Side-chain replacements in a minibinder for a DUF1353 protein

The target is a DUF1353 domain-containing protein from Candidatus Pelagibacter sp. TMED203.

Target sequence: MHWELNKEMWFLSKEAKTHHDIWKEMGVKITEPKSPEGYSKVYAPKGYDTDLASIPRFGWVAVAPWDVARPAIIHDVLYGALRDALKNKTHDEKVVNEMRAEADRVFLEGMMHVEPPVKMWKAKPCYWSVRPFGRFAIRKAGMAQT

Starting binder: NSEEDVEKAADSLVEVHEKGFDDKNADVIEKAMRDLKKVANDPELVKEVLKRVKKKGLSEEDSLMVIGAVMFLAGLGKQFFKFLISYFASQ

Predicted starting complex, target first:
């Protein structure tokens, strides 16, 4: 599946606000929360091009891509930043792994807030399929690039 | 002898967790792949592997992480997802 955004998209996240400064350092467009109870807006730019490779293909068996497009696209944006941070060695691998865990929590958060929300018995397997897969996904630079 | 296969898989997975996913540990990781492959098609046996790994000291999160990572490396991602559906549906 191949996606290209025809306009900028954002997602309101409580999970991403904890380390919004680190996401910004990694090149992610993200807002500072206005209060401890607030949210950060995490952006995907206009023209962003993705095949949602940060989520394993069998994860779509329980959860249709159309139902979770926004959180899935944001997850891919965050994984792109993590992949670049590893490739360019701008952050320690420990930091990258902690931020990857946060990106996965952002994805679970997103599935719980789409309309209609994904039921937990579907959302949890999808989330847990991403958790161990993600360490391989951020290291597979150039997959299907040509 | 499914109980023996479960115990071997659990022992191998704990060793992978302790040593890590580094290239220098390729033999340990490959053994865990072989051991887990023997039980991977039966979600109930994978549930038993999870119980045994947790009993050996890993948190549920770390147990799911190491099981999933080894299954992905072994090309058993679909089997891991099938187990996850069964596991979370039973909770």

Nothing here has been tested at the bench: the structures and all effects on binding are computed predictions.

The first mutant combines F81S and L84A in the binder, and it ranks far lower than the starting design. Both positions are in binder helix 5, where F81 lies against target F58, G59, V61, A62 and P125, and L84 against target P125, W128 and S129. With these side chains shortened, the model finds no reliable binding arrangement, probably because so much nonpolar surface is gone.

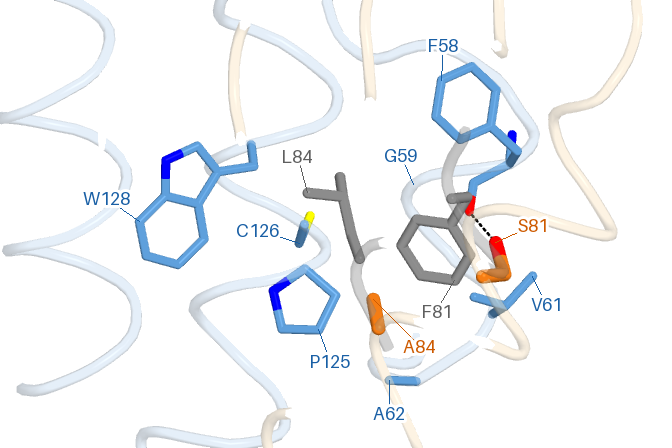
F81S and L84A near target F58, P125 and W128, with old side chains in gray, new ones in orange and target residues in blue. Each close-up shows one of several predicted models, with close polar atoms joined by dashes; the description keeps to bonds found in a majority of the models.

L84R, on its own, is predicted to destabilize the complex severely, leaving the binder's placement uncertain. Arginine puts a charge where leucine meets the rings of target P125 and W128, which plausibly suits that nonpolar spot poorly.

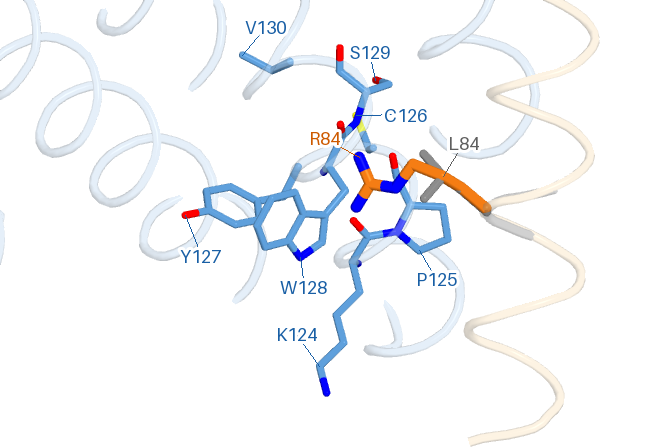
L84R overlaid on the parent's pose, near target P125, W128 and S129.

With L84M and I85L, the mutant scores far below the starting design and has no dependable docked structure. Both original residues touch target P125, and both replacements are hydrophobic. Shape may therefore matter as well as greasiness, though either change could be responsible.

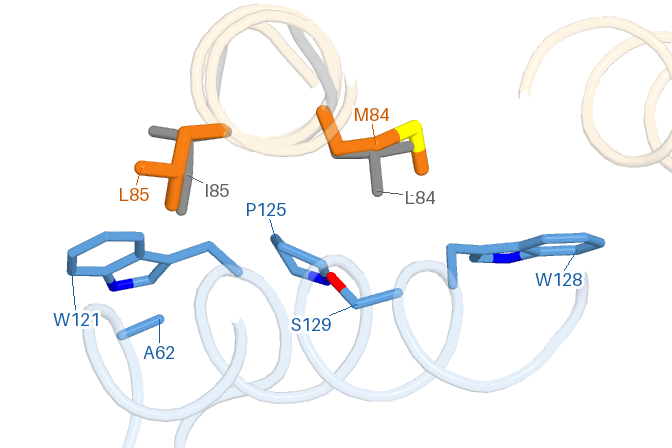
L84M and I85L beside target W121, P125 and W128.

Pairing L64A with F88Y also ranks much lower, with no convincing pose. L64 in binder helix 4 and F88 in helix 5 both rest on target W128, and F88 also covers target K124 and P125. Trimming one and adding a hydroxyl to the other may disturb the packing around that tryptophan.

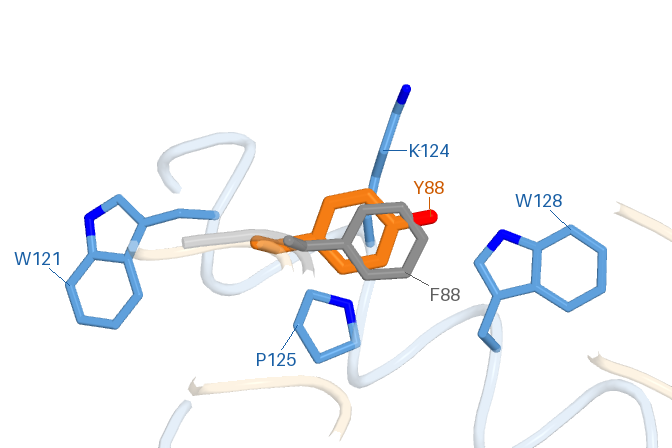
F88Y with target W121, K124, P125 and W128.

The mutant carrying L73V and F80Y is predicted to bind more tightly. V73 keeps leucine's contact with target F136, which binder F21 now touches too. Y80 still sits on target P132, and its hydroxyl adds a hydrogen bond to the backbone of target W128. That bond is an appealing explanation, but the replacements are not tested separately. Both go forward in what becomes the parent sequence.

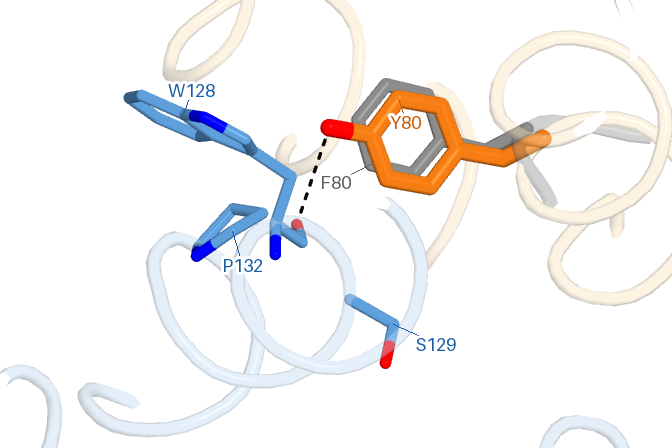
F80Y next to target W128, S129 and P132.

M65R makes the modelled interface deteriorate sharply, and the binder cannot be placed reliably. In the parent sequence, this helix 4 methionine lies against target W128, R131 and P132. Arginine would bring a positive charge close to R131, so repulsion is a reasonable guess.

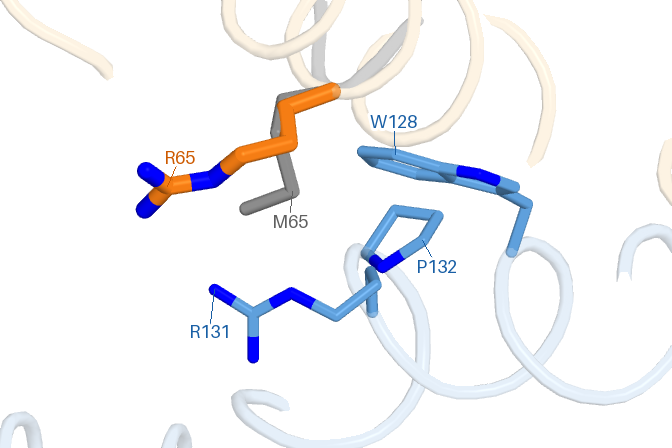
M65R beside target W128, R131 and P132.

F21Y together with Y80N scores far below the parent sequence, without a trustworthy pose. F21, in a binder loop, normally touches target R135 and F136. Asparagine at 80 is probably too short to reproduce tyrosine's packing and hydrogen bond, although the new hydroxyl at 21 could also contribute.

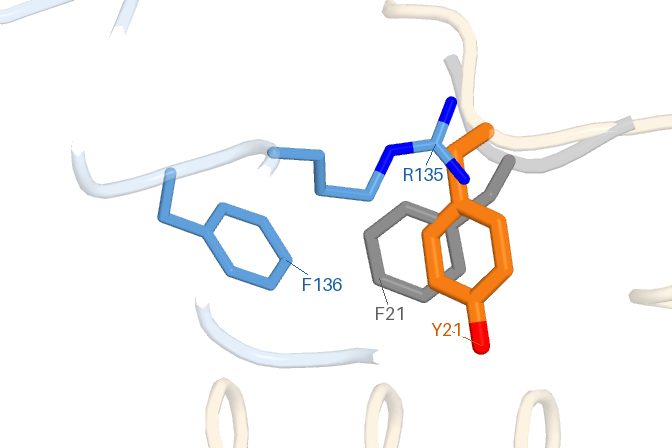
F21Y superimposed on the parent's pose, by target R135 and F136.

Next come L64K and A89I, which are predicted to destabilize the complex greatly. Lysine replaces a hydrophobic neighbour of target W128, while isoleucine enlarges a helix 5 residue that only grazes target W121. The structure is too uncertain to say which does the damage.

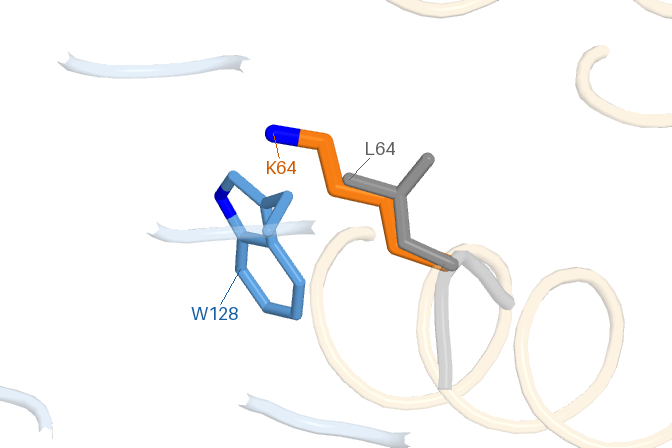
L64K overlaid on the parent's pose, next to target W128.

L84E ranks far lower, again with no settled binding mode. Since either charge fares badly here, the likely problem is a charged group against target P125 and W128, whatever its sign.

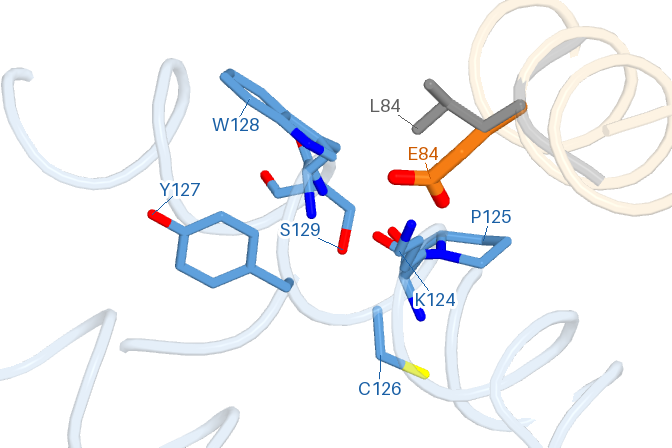
L84E laid onto the parent's pose, among target P125, W128 and S129.

The L64M and A89F mutant is predicted to bind much more weakly. M64 still meets target W128 and F89 reaches target W121, but binder F72, in helix 4, loses touch with target P56 and P132. Those losses may outweigh the new aromatic contact.

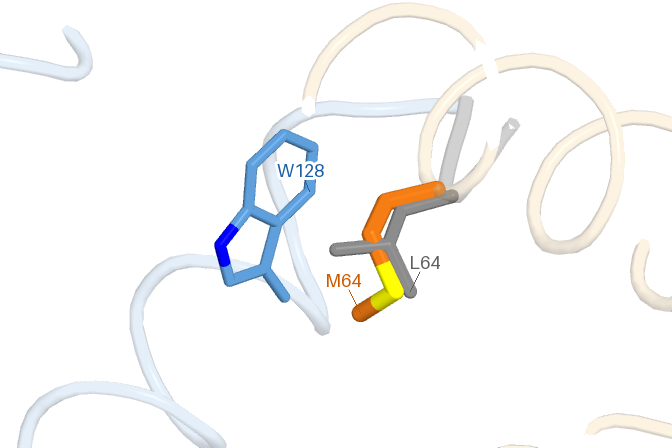
L64M against target W128.

With A89K alone, the modelled interface improves, and the replacement joins the parent sequence. Lysine lies against target W121, which alanine hardly reaches; its flexible hydrocarbon stem can presumably cover the ring while the charge stays in water. Since F89 also reaches W121, touching it is evidently no guarantee. Other contacts rearrange too: binder F72 gains target S129, binder F81 trades target G59 and A62 for W60 and C126, and binder V73 leaves target F136.

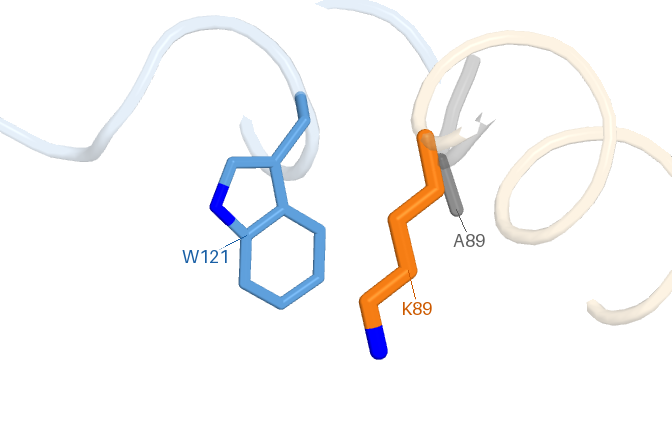
A89K beside target W121.

Combining L84I and F88K gives a mutant that scores far below the parent sequence and lacks a credible pose. Isoleucine branches closer to the backbone than leucine, and lysine removes an aromatic ring while bringing a positive charge near target K124. Either could spoil the fit against target P125 and W128.

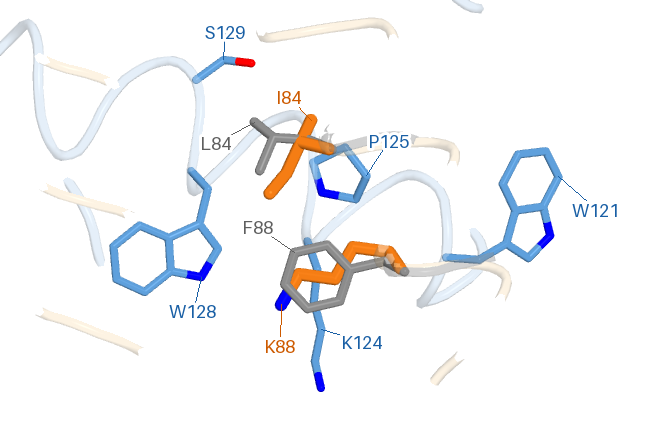
F88K and L84I overlaid on the parent's pose, near target K124, P125 and W128.

F21L with I85L ranks much lower. L85 keeps target W121 and P125 and adds A62, but L21 leaves target F136 and merely brushes R135. Binder F72 also loses target S129, and binder F81 swaps target W60 and C126 for G59. Losing the loop's aromatic ring may be the cost, though I85L is never tried alone.

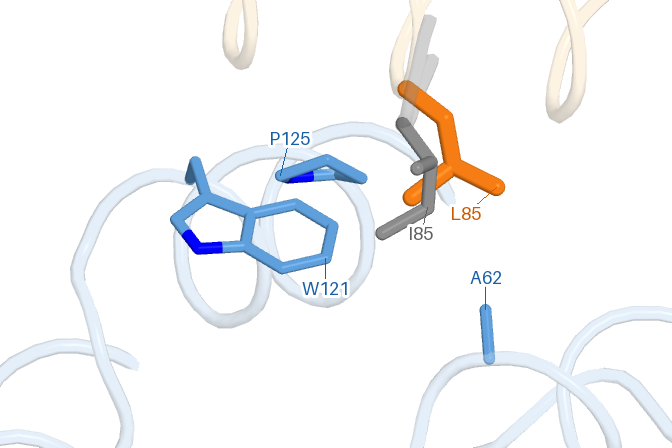
I85L with target A62, W121 and P125.

For F81K, the prediction is far weaker binding. Phenylalanine contacts target W60, P125 and C126, whereas lysine lies against target F58 and V61. The binder shifts, and its F72 comes away from target S129. This suggests that position 81 needs hydrophobic bulk to hold the binder in place.

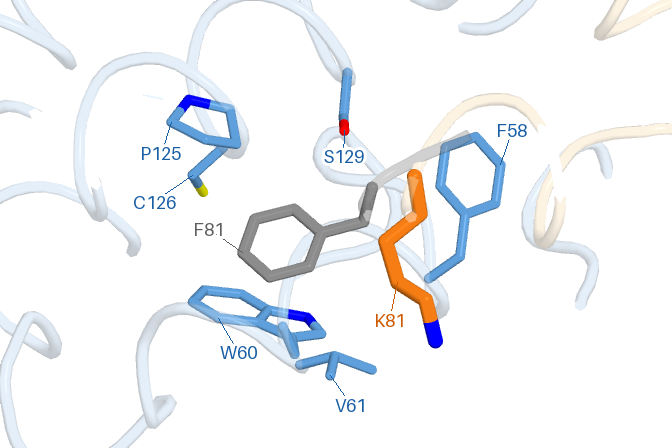
F81K among target F58, W60, V61, P125 and C126.

L84F is predicted to destabilize the complex badly, with no well-defined docking. Phenylalanine is nonpolar like leucine, so its larger, rigid ring probably just fits poorly against target P125 and W128.

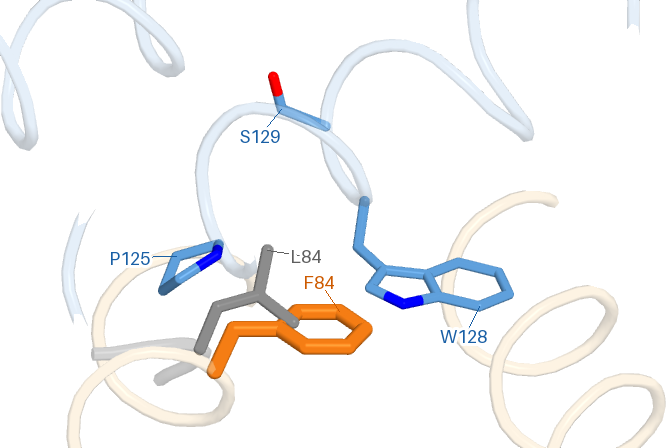
L84F near target P125, W128 and S129.

The S12A and A69E mutant scores above the parent sequence, and both replacements are kept. Position 12, in binder helix 1, has no lasting target contact before or after. In helix 4, A69 touches target F136, whereas E69 lies against target P132 and R135 and forms a salt bridge with R135. Binder F21 gains packing and a backbone hydrogen bond with that arginine, and binder F72 picks up target F136, while binder F81 loses target W60 and C126. The charge pairing is the likelier cause, but alanine could also help by favoring helix formation.

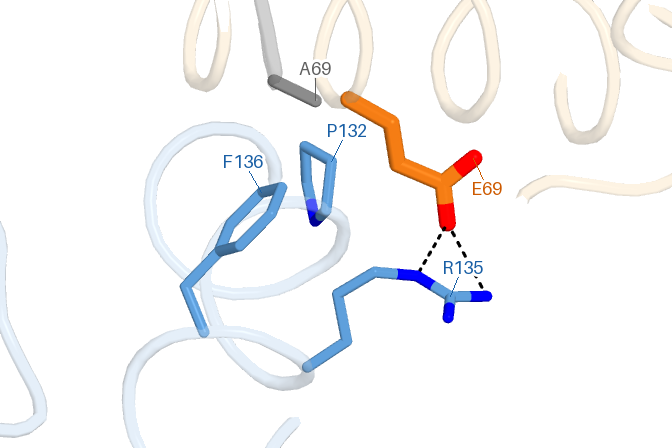
A69E with target P132, R135 and F136.

G68K plus Y80V ranks far lower, and the model cannot settle on a placement. G68, in binder helix 4, sits just within reach of target P132, so lysine may crowd it. Valine at 80 has neither tyrosine's ring nor the hydroxyl that bonds to target W128.

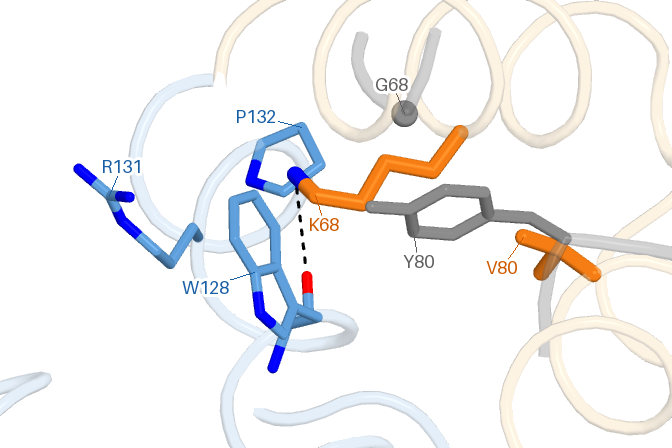
G68K and Y80V near target W128, R131 and P132.

With F81L and L84Q, the modelled interface deteriorates, though less drastically. L81 keeps target F58 and P125 and gains V61, but loses G59 and A62. Q84 still meets target P125 and W128, while binder F72 loses target P56. A smaller hydrophobe and a neutral polar residue seem to preserve the arrangement but fit it less well.

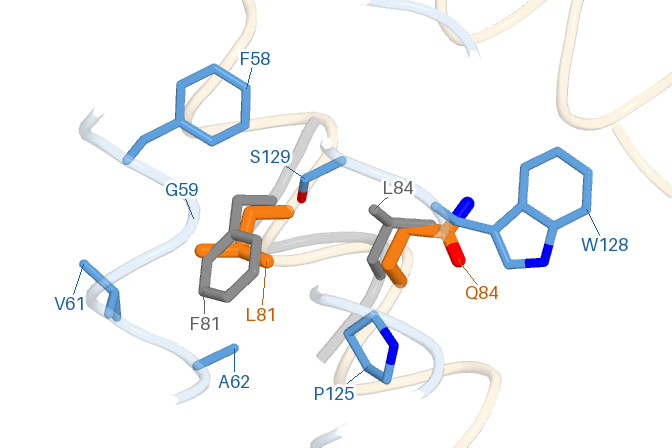
F81L and L84Q against target F58, V61, P125 and W128.

The mutant with E61D and L84Y is predicted to bind much more weakly. D61, in binder helix 4, retains glutamate's contact with target W128. Y84 touches target P125, W128 and S129 and even hydrogen-bonds to the backbone of P125. These contacts do not explain the drop, although L84F already suggests that a ring is awkward here.

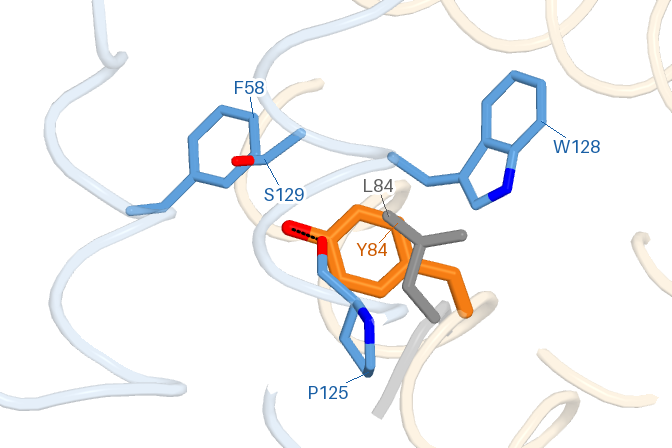
L84Y among target F58, P125, W128 and S129.

The best design overall carries S12A, A69E, L73V, F80Y and A89K. It ranks far higher than the starting design, and the model is confident about its interface.

Final binder: NSEEDVEKAADALVEVHEKGFDDKNADVIEKAMRDLKKVANDPELVKEVLKRVKKKGLSEEDSLMVIGEVMFVAGLGKQYFKFLISYFKSQ

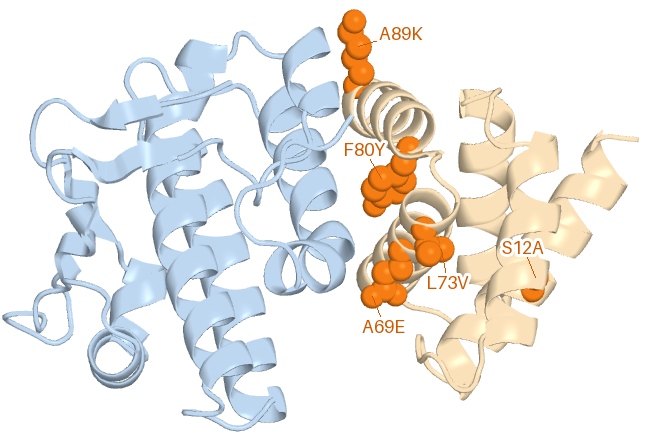
The final complex, with the target in pale blue, the binder in pale orange and side chains changed from the start as orange spheres.

For this target, the predictions favor a mostly hydrophobic face on binder helices 4 and 5. Binder F72 spans target P56, F58, S129, P132, F133 and F136, while binder F81 covers target F58, G59, A62 and P125. Around target P125 and W128, keep binder L64, M65, L84, I85 and F88. The evidence is strongest for M65, F81 and L84, where single replacements rank far lower. The others are changed only in pairs, and F72 is never varied.

Polar groups are favored where they have a suitable partner: binder Y80 with the backbone of target W128, binder E69 with target R135, and binder K89 lying along target W121. Binder F21 is best left in place against target R135 and F136. The predictions argue against positive charge at binder 65 or 81, either charge or an aromatic ring at 84, and, less certainly, small side chains at 80.